The target was a DUF4760 domain-containing protein from Pseudomonadota.

Target sequence: MPEWKDLLAALASLAASFAGAWAAFALESRRRKREEEGKSIGAANRAIYTVFTLWNVLEQYRKEVLEPFRGKPDAWLNLAANPTIPVGDSKFQAGDLQFLLQTTHANIFATLLLEEQRFGLAIDLIRSRSSLVLEEVFPAMAAAGIGVGQPMHQAHVEQALGIDVTHKLKQLTVAIYTNVDEDLVSLRTTYEQFRKVLQELYPKQKFLQVEFQVVPQ

Starting binder sequence: MIIDLGPFINNKRQKALQELFEAHFELIQALKELIDNDLSKDERKAILKKIKELQEKINKIKEFLKEIDKQ

In silico complex, binder last:
């Protein structure tokens, strides 16, 4: 059965759907070593896939939501409010990183967990802006008669929202751009550091490899 | 400055974005299942079929978004 070819086809399809990132599952022979070493290798691959997942969720958001308005003066208002970005179990599985604590590389354990926290904060910012739009911006615009498809002066929209809501919306928009951009960089950097640690710990083992490419808009 | 509120109030666009993010995450989870588990031949084939169907759905949604953004 050509399972390898089917896996390659699936990974190629995934790359076509994502903004240039894909997971290439290198030929990974399941070596029959001690059971404990095999568990650590599996845990490491799951952890790599977690980093890949965090990056892809944010990259999809950057590509589809942030890039169309990047640098535009109306981004603070017109950035899409999507409060249900699915994140599921976008976190490291319990125990998957524990093998690192028994090594001289315990610092990468903390770095991986920090990336999980940074991801959560970026998602929280996105959800906060979305809630502000749904709960305060839409009602204020409706009360002012805005939203029937007419072009509007920005000052008129700002007057309808009031200074506090306008300020919050602009601040959240800037914070979202900043945090998503920074997290995409730090996730890639952390992935590279983690792979170096894994190569030092298991020099003959091939691990899941991810290529991080940003597709220009 | 005069701004166009069309993107802001376009419910079809917002719904399509939501569907895109959901399909994209389902694709990530399907790939995880393919990587994480010892699968029978039939299970692997079913997951690969699901992945292909999700890819087609994502592409259709992206095409729909492009058409909306042209307007």
């Amino acid at each position: 059965m050509p399972e390898w070819k089917d896996l390659l086809a699936a990974l190629a399809s995934l790359a076509a759907s994502f903004a240039g990132a894909w997971a290439a599952f290198a030929l990974e022979s399941r070596r029959r070593k001690r059971e404990e070493e095999g568990k650590s290798i599996g845990a490491a691959n799951r952890a790599i896939y977690t980093v890949f997942t965090l990056w892809n969720v944010l990259e999809q958001y950057r590509k589809e939501v942030l890039e169309p308005f990047r640098g535009k003066p109306d981004a603070w208002l017109n950035l899409a409010a999507n409060p249900t970005i699915p994140v599921g179990d976008s976190k490291f599985q319990a125990g998957d990183l524990q093998f690192l604590l028994q090594t001289t590389h315990a610092n990468i354990f903390a770095t991986l967990l920090l990336e999980e926290q940074r991801f959560g904060l970026a998602i929280d910012l996105i959800r906060s802006r979305s809630s502000l739009v749904l709960e305060e911006v839409f009602p204020a615009m409706a009360a002012a008669g805005i939203g029937v498809g007419q072009p509007m002066h920005q000052a008129h929209v700002e007057q309808a929202l009031g200074i506090d809501v306008t300020h919050k919306l602009k601040q959240l928009t800037v914070a979202i751009y900043t945090n998503v951009d920074e997290d995409l960089v730090s996730l890639r950097t952390t992935y590279e550091q983690f792979r170096k640690v894994l190569q030092e710990l298991y020099p003959k083992q091939k691990f899941l490899q991810v290529e991080f490419q940003v597709v220009p808009q | 400055m005069i701004i166009d509120l069309g993107p802001f109030i376009n419910n079809k666009r917002q719904k399509a974005l939501q569907e895109l993010f959901e399909a994209h995450f389902e694709l990530i989870q399907a790939l995880k299942e393919l990587i994480d588990n010892d699968l029978s031949k039939d299970e692997r084939k079913a997951i690969l079929k699901k992945i292909k169907e999700l890819q087609e759905k994502i592409n259709k949604i992206k095409e729909f978004l492009k058409e909306i953004d042209k307007q």

Nothing here was measured experimentally; all structures and binding outcomes were computational predictions.

With I2V/Q14D, the first candidate likely ranked alongside its parent, the starting design. In the binder's N-terminal loop, Val2 touched target Pro151, Met152 and His153 just as isoleucine had. On helix 2, Asp14 gained a hydrogen bond to target Asn82, but binder Gln18 lost one to target Thr84, perhaps an even trade. Neither substitution was kept.

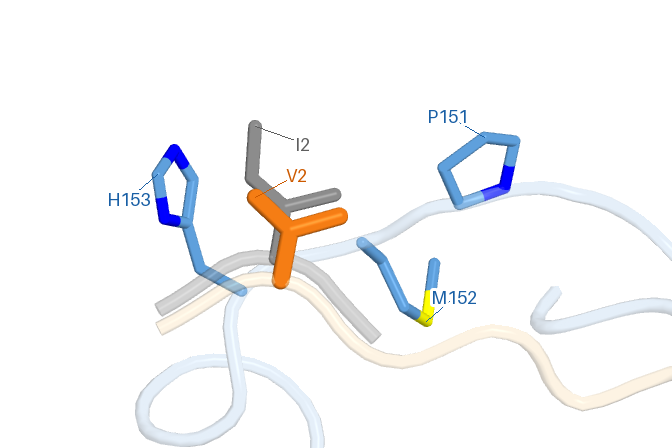
I2V beside target Pro151, Met152 and His153, with the old side chain gray, the new one orange and target residues blue. Dashes in these pictures mark polar contacts in a single prediction; only those that persist from model to model count as bonds in the text.

The next candidate, I2M/D69Y, was predicted to be a better binder. Met2 kept the same three neighbors. On helix 3, Asp69 had lacked a steady partner, whereas Tyr69 lay against target Pro68 and hydrogen-bonded to the Glu64 backbone. Binder Arg13 also reached target Asn78 and Ala80. The tyrosine offered a plausible explanation, but its effect was not isolated. Both substitutions passed into the new parent.

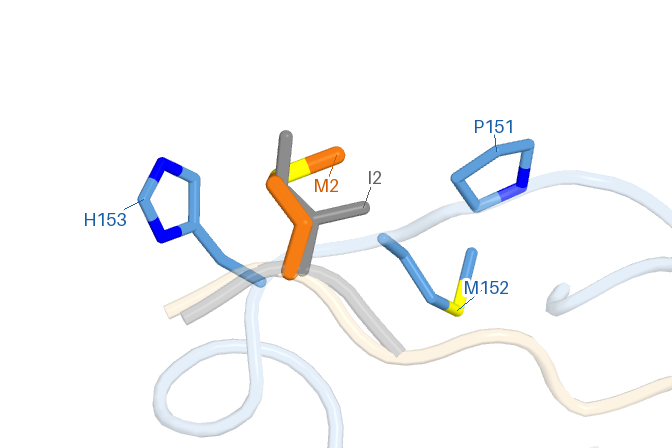
I2M beside target Pro151, Met152 and His153.

Against the target, the F21Y candidate was predicted to perform far worse than the parent. On helix 2, Phe21 had nestled among target Gln60, Tyr61, Val65, Pro83 and Ile85. The variant could not be placed reliably, so its contacts were unknown. Burying a hydroxyl without a hydrogen-bond partner is costly, which may explain why this largely nonpolar pocket preferred phenylalanine. Phe21 stayed.

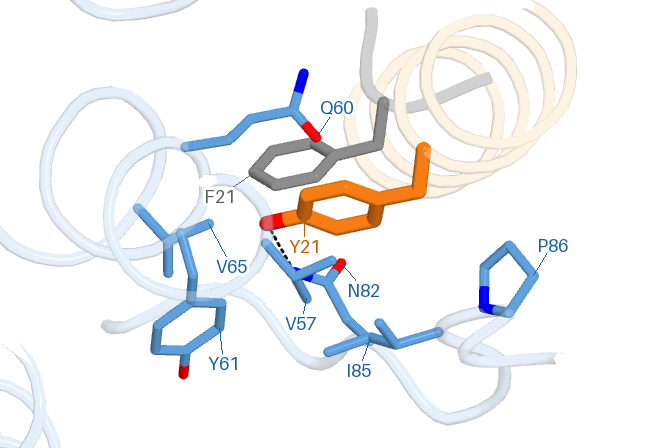
F21Y among target residues including Gln60, Tyr61, Val65 and Ile85.

For Q18Y/L65Q, the computed verdict was a loss. Binder Gln18 had hydrogen-bonded to the backbone of target Thr84; tyrosine bonded to that of Ala81 instead. Binder position 65 only grazed target Glu64 either way. Binder Arg13 and Tyr69 also lost their hydrogen bonds, so the bulky ring may have disturbed the wider fit, although L65Q could have contributed. Both were dropped.

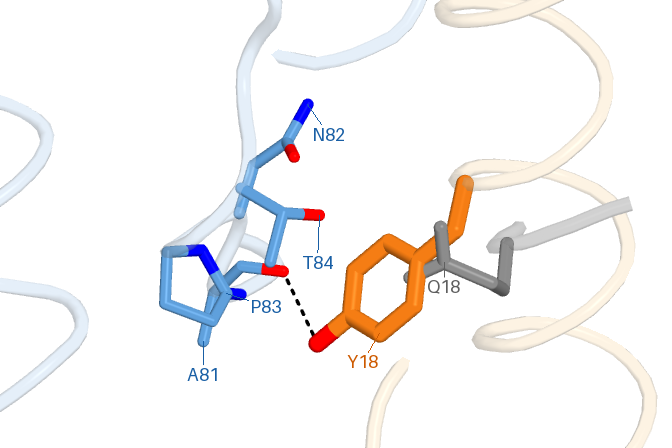
Q18Y beside target Ala81, Asn82, Pro83 and Thr84.

D36W, on the binder's second helix, favored binding in the prediction. Aspartate had scarcely reached target Arg46, while tryptophan rested against Asn45, Arg46 and Tyr49. A broad indole can cover both an arginine side chain and a neighboring aromatic ring, which probably offered more than a poorly placed negative charge. This candidate became the parent.

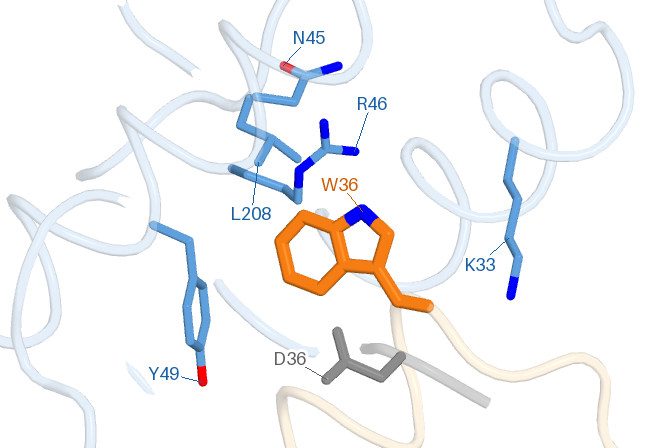
D36W with target residues including Asn45, Arg46 and Tyr49.

H24N/F25H/I28L made predicted binding stronger. Midway along helix 2, Asn24 hydrogen-bonded to target Asn56, where histidine had only leaned on Asn56 and Gln60. His25 retained target Pro86 but released Val87 and Gly88. Leu28 shifted its packing from target Tyr49 and Thr53 to Asn56, keeping its backbone hydrogen bond to Tyr49. Binder Lys62 also gained a hydrogen bond to target Gln60. A better match to this polar stretch seemed plausible, and all three were carried forward without individual credit.

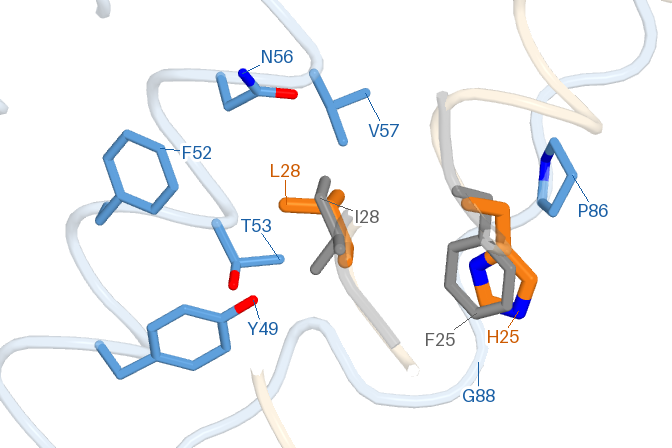
I28L and F25H with target residues including Tyr49, Thr53, Asn56 and Pro86.

With L17W/K62E, the binder likely ranked far below the parent. Trp17 kept leucine's contacts with target Glu64 and Val65, exchanged Pro83 for Ala80 and hydrogen-bonded to the Glu64 backbone. Glu62 still bonded to target Gln60 and formed a salt bridge with Lys63, but brought its negative charge close to Glu64. Repulsion there, or crowding by tryptophan, may have outweighed the new bonds. The parent stood.

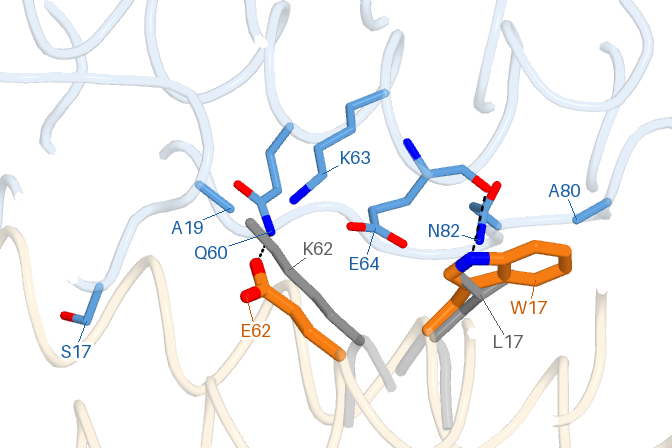
L17W and K62E with target residues including Gln60, Lys63, Glu64 and Ala80.

R44E came next and was predicted to be a neutral change. On helix 3, Arg44 had no steady partner in the parent's model, while glutamate formed a salt bridge with target Arg31. Such pairs often barely repay the cost of shedding water, which may have applied here. Arg44 was retained.

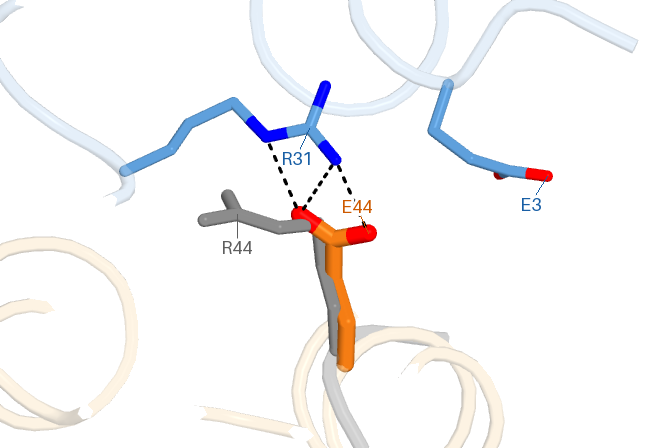
R44E near target Glu3 and Arg31, with the parent laid onto the new pose.

The Q18F/L28K/I35A candidate performed far worse than the parent in the prediction. In the parent, Gln18 had touched target Pro83 and Thr84, Leu28 had met Asn56, and Ile35 had met Tyr49. No trustworthy arrangement emerged for the variant, so contacts could not explain the result. Burying a lysine charge was one possible cause among several. All three substitutions were discarded.

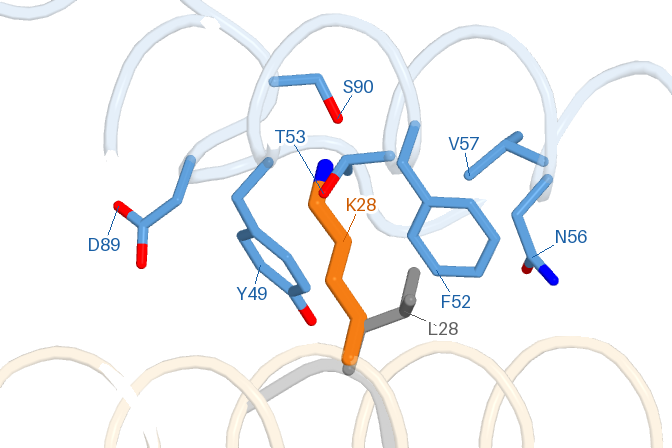
L28K near target Tyr49, Phe52, Thr53 and Asn56, with the variant laid onto the parent's pose.

For I3F/Q18E, the computed verdict was neutral. Phe3 preserved the loop's backbone hydrogen bond with target Met152 and added Pro73 and Trp76 to isoleucine's contacts. Glu18, however, lost glutamine's hold on target Pro83 and Thr84. The effects may have cancelled, or both may have been small. Neither substitution was adopted.

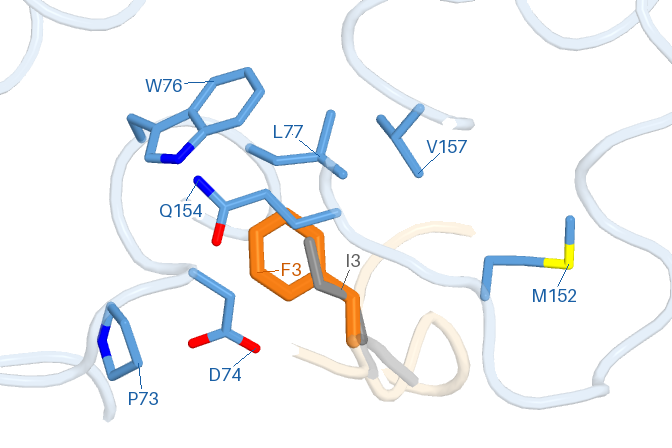
I3F among target residues including Pro73, Asp74, Trp76, Leu77 and Met152.

I9F/K32Y was predicted to favor binding. On helix 1, Ile9 had touched only target Val148, whereas phenylalanine also reached Phe138, Met141 and Gly147. Tyr32 gave up lysine's salt bridge with target Asp89 to lie against Arg46 and Tyr49, beside binder Trp36. Both rings plausibly helped by covering more surface, though their shares were unknown. The pair joined the parent.

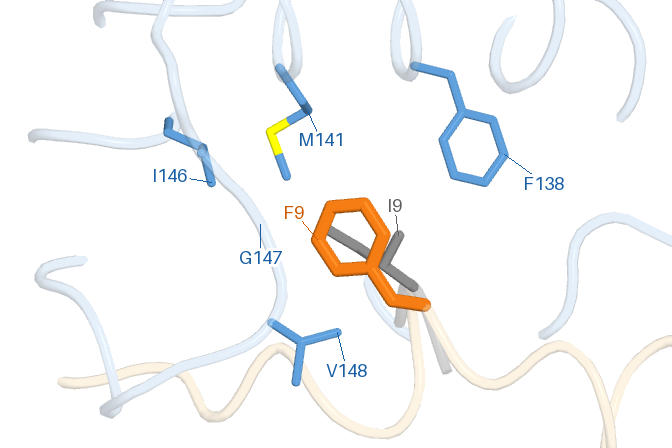
I9F beside target Phe138, Met141, Ile146, Gly147 and Val148.

Q18E/Y69R left predicted binding about the same. Glu18 only brushed target Thr84, again losing glutamine's hydrogen bond. Arg69 stayed against target Pro68 and replaced tyrosine's hydrogen bond to the Glu64 backbone with a salt bridge to its side chain. That patch seemed to accept either long side chain with a polar tip. The parent was unchanged.

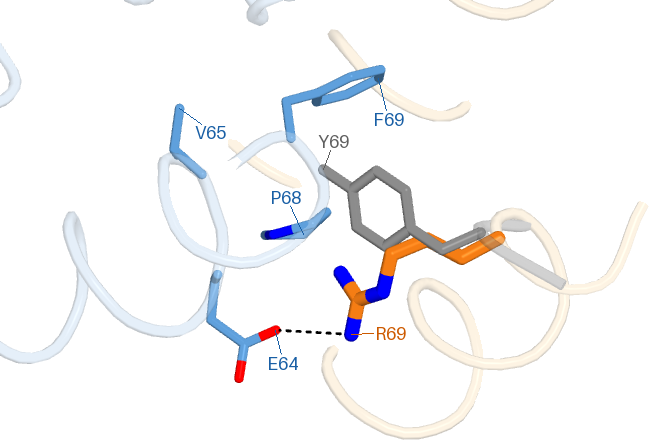
Y69R beside target Glu64, Val65, Pro68 and Phe69.

With F9G/W36E/Q55A, the binder likely ranked below the parent. Gly9 surrendered nearly all of phenylalanine's hydrophobic contacts. Glu36 formed a salt bridge with target Arg46 but left Asn45 and Tyr49, while Ala55 traded a hydrogen bond to target Ser17 for contact with Ser13. Lost aromatic packing was a reasonable suspect, consistent with the earlier gains, and none of the three was kept.

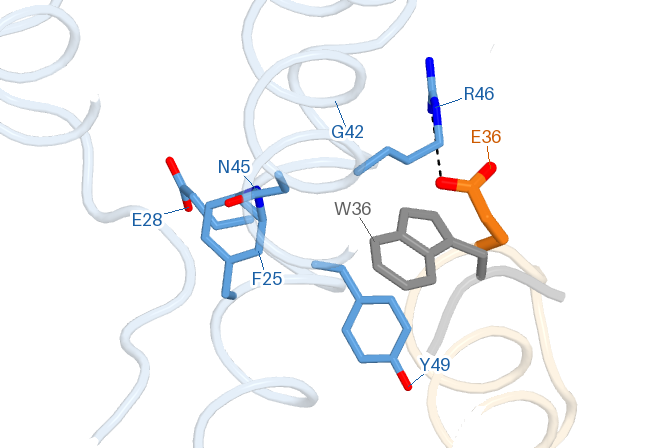
W36E with target residues including Asn45, Arg46 and Tyr49.

The F8Y/F21Y/H25Q candidate was expected to be a far worse binder. Tyr8 reproduced phenylalanine's contacts, and Gln25 added a hydrogen bond to the backbone of target Gly88. Tyr21, however, lost target Gln60, Tyr61 and Pro83, lying against Asn82, Ile85 and Pro86. Since F21Y alone had caused a large drop, it was the likeliest cause, although the other two were not cleared. The parent was retained.

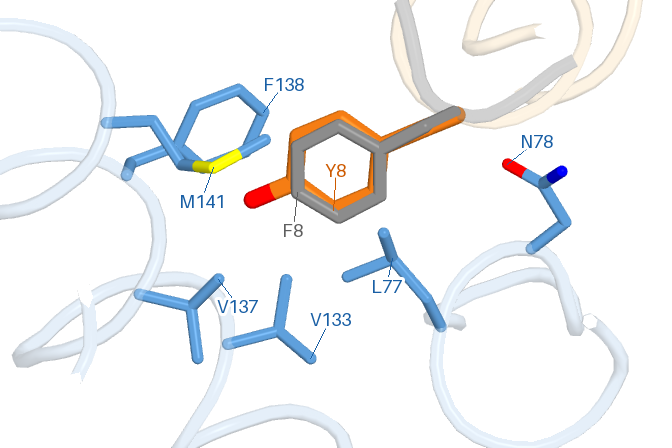
F8Y among target Leu77, Asn78, Val133, Val137, Phe138 and Met141.

Against the target, the P7V candidate was modelled as on par with the parent. On helix 1, valine touched target Phe69 and Asn78 just as proline had, although binder Phe8 lost its backbone hydrogen bond to Asn78. Either small nonpolar side chain seemed adequate, and Pro7 stayed.

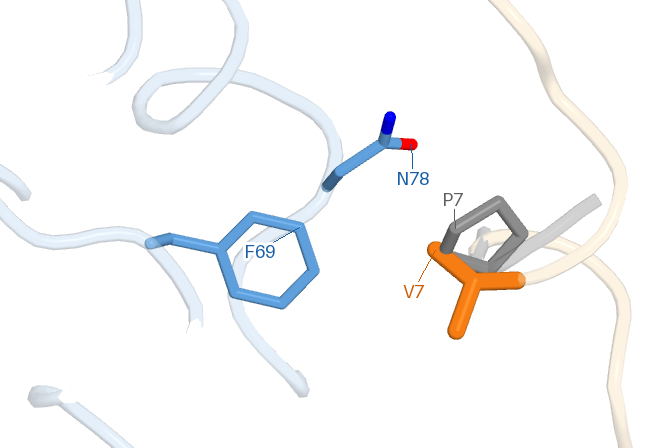
P7V beside target Phe69 and Asn78.

The best design overall carried I2M/I9F/H24N/F25H/I28L/K32Y/D36W/D69Y. It was predicted to bind far better than the start, with a confidently modelled interface.

Final binder sequence: MMIDLGPFFNNKRQKALQELFEANHELLQALYELIWNDLSKDERKAILKKIKELQEKINKIKEFLKEIYKQ

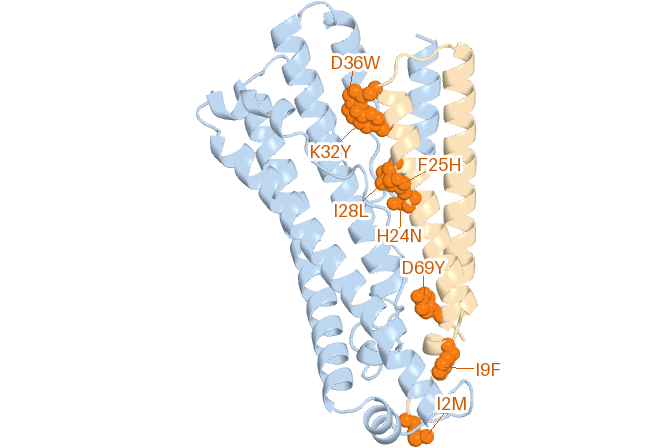
The final complex, with the target pale blue, the binder pale orange and side chains that differ from the start as orange spheres.

The predictions favored a binder with aromatic anchors on both sides of a more polar middle. At one end, the N-terminal loop paired its backbone with target Met152 and Gln154, while binder Phe8 and Phe9 covered the hydrophobic patch around target Phe138 and Met141. Binder Phe21 occupied the pocket by target Tyr61 and Ile85. At the other end, binder Tyr32 and Trp36 lay over target Arg46 and Tyr49. Between them, binder Asn24, His25 and Leu28 were favored as a set, and on helix 3 a long side chain at position 69 reached target Glu64 and Pro68.

Single substitutions gave the clearest guidance: keep phenylalanine rather than tyrosine at binder position 21, and prefer tryptophan to aspartate at 36. Positions 7 and 44 tolerated the alternatives tried. Combined substitutions argued, less certainly, against aromatic bulk at 17 or 18, lysine at 28, glutamate at 62 and stripping the side chains from 9 or 35. No candidate that introduced a salt bridge improved on its parent, so the predictions favored well-fitted packing over added charge pairs.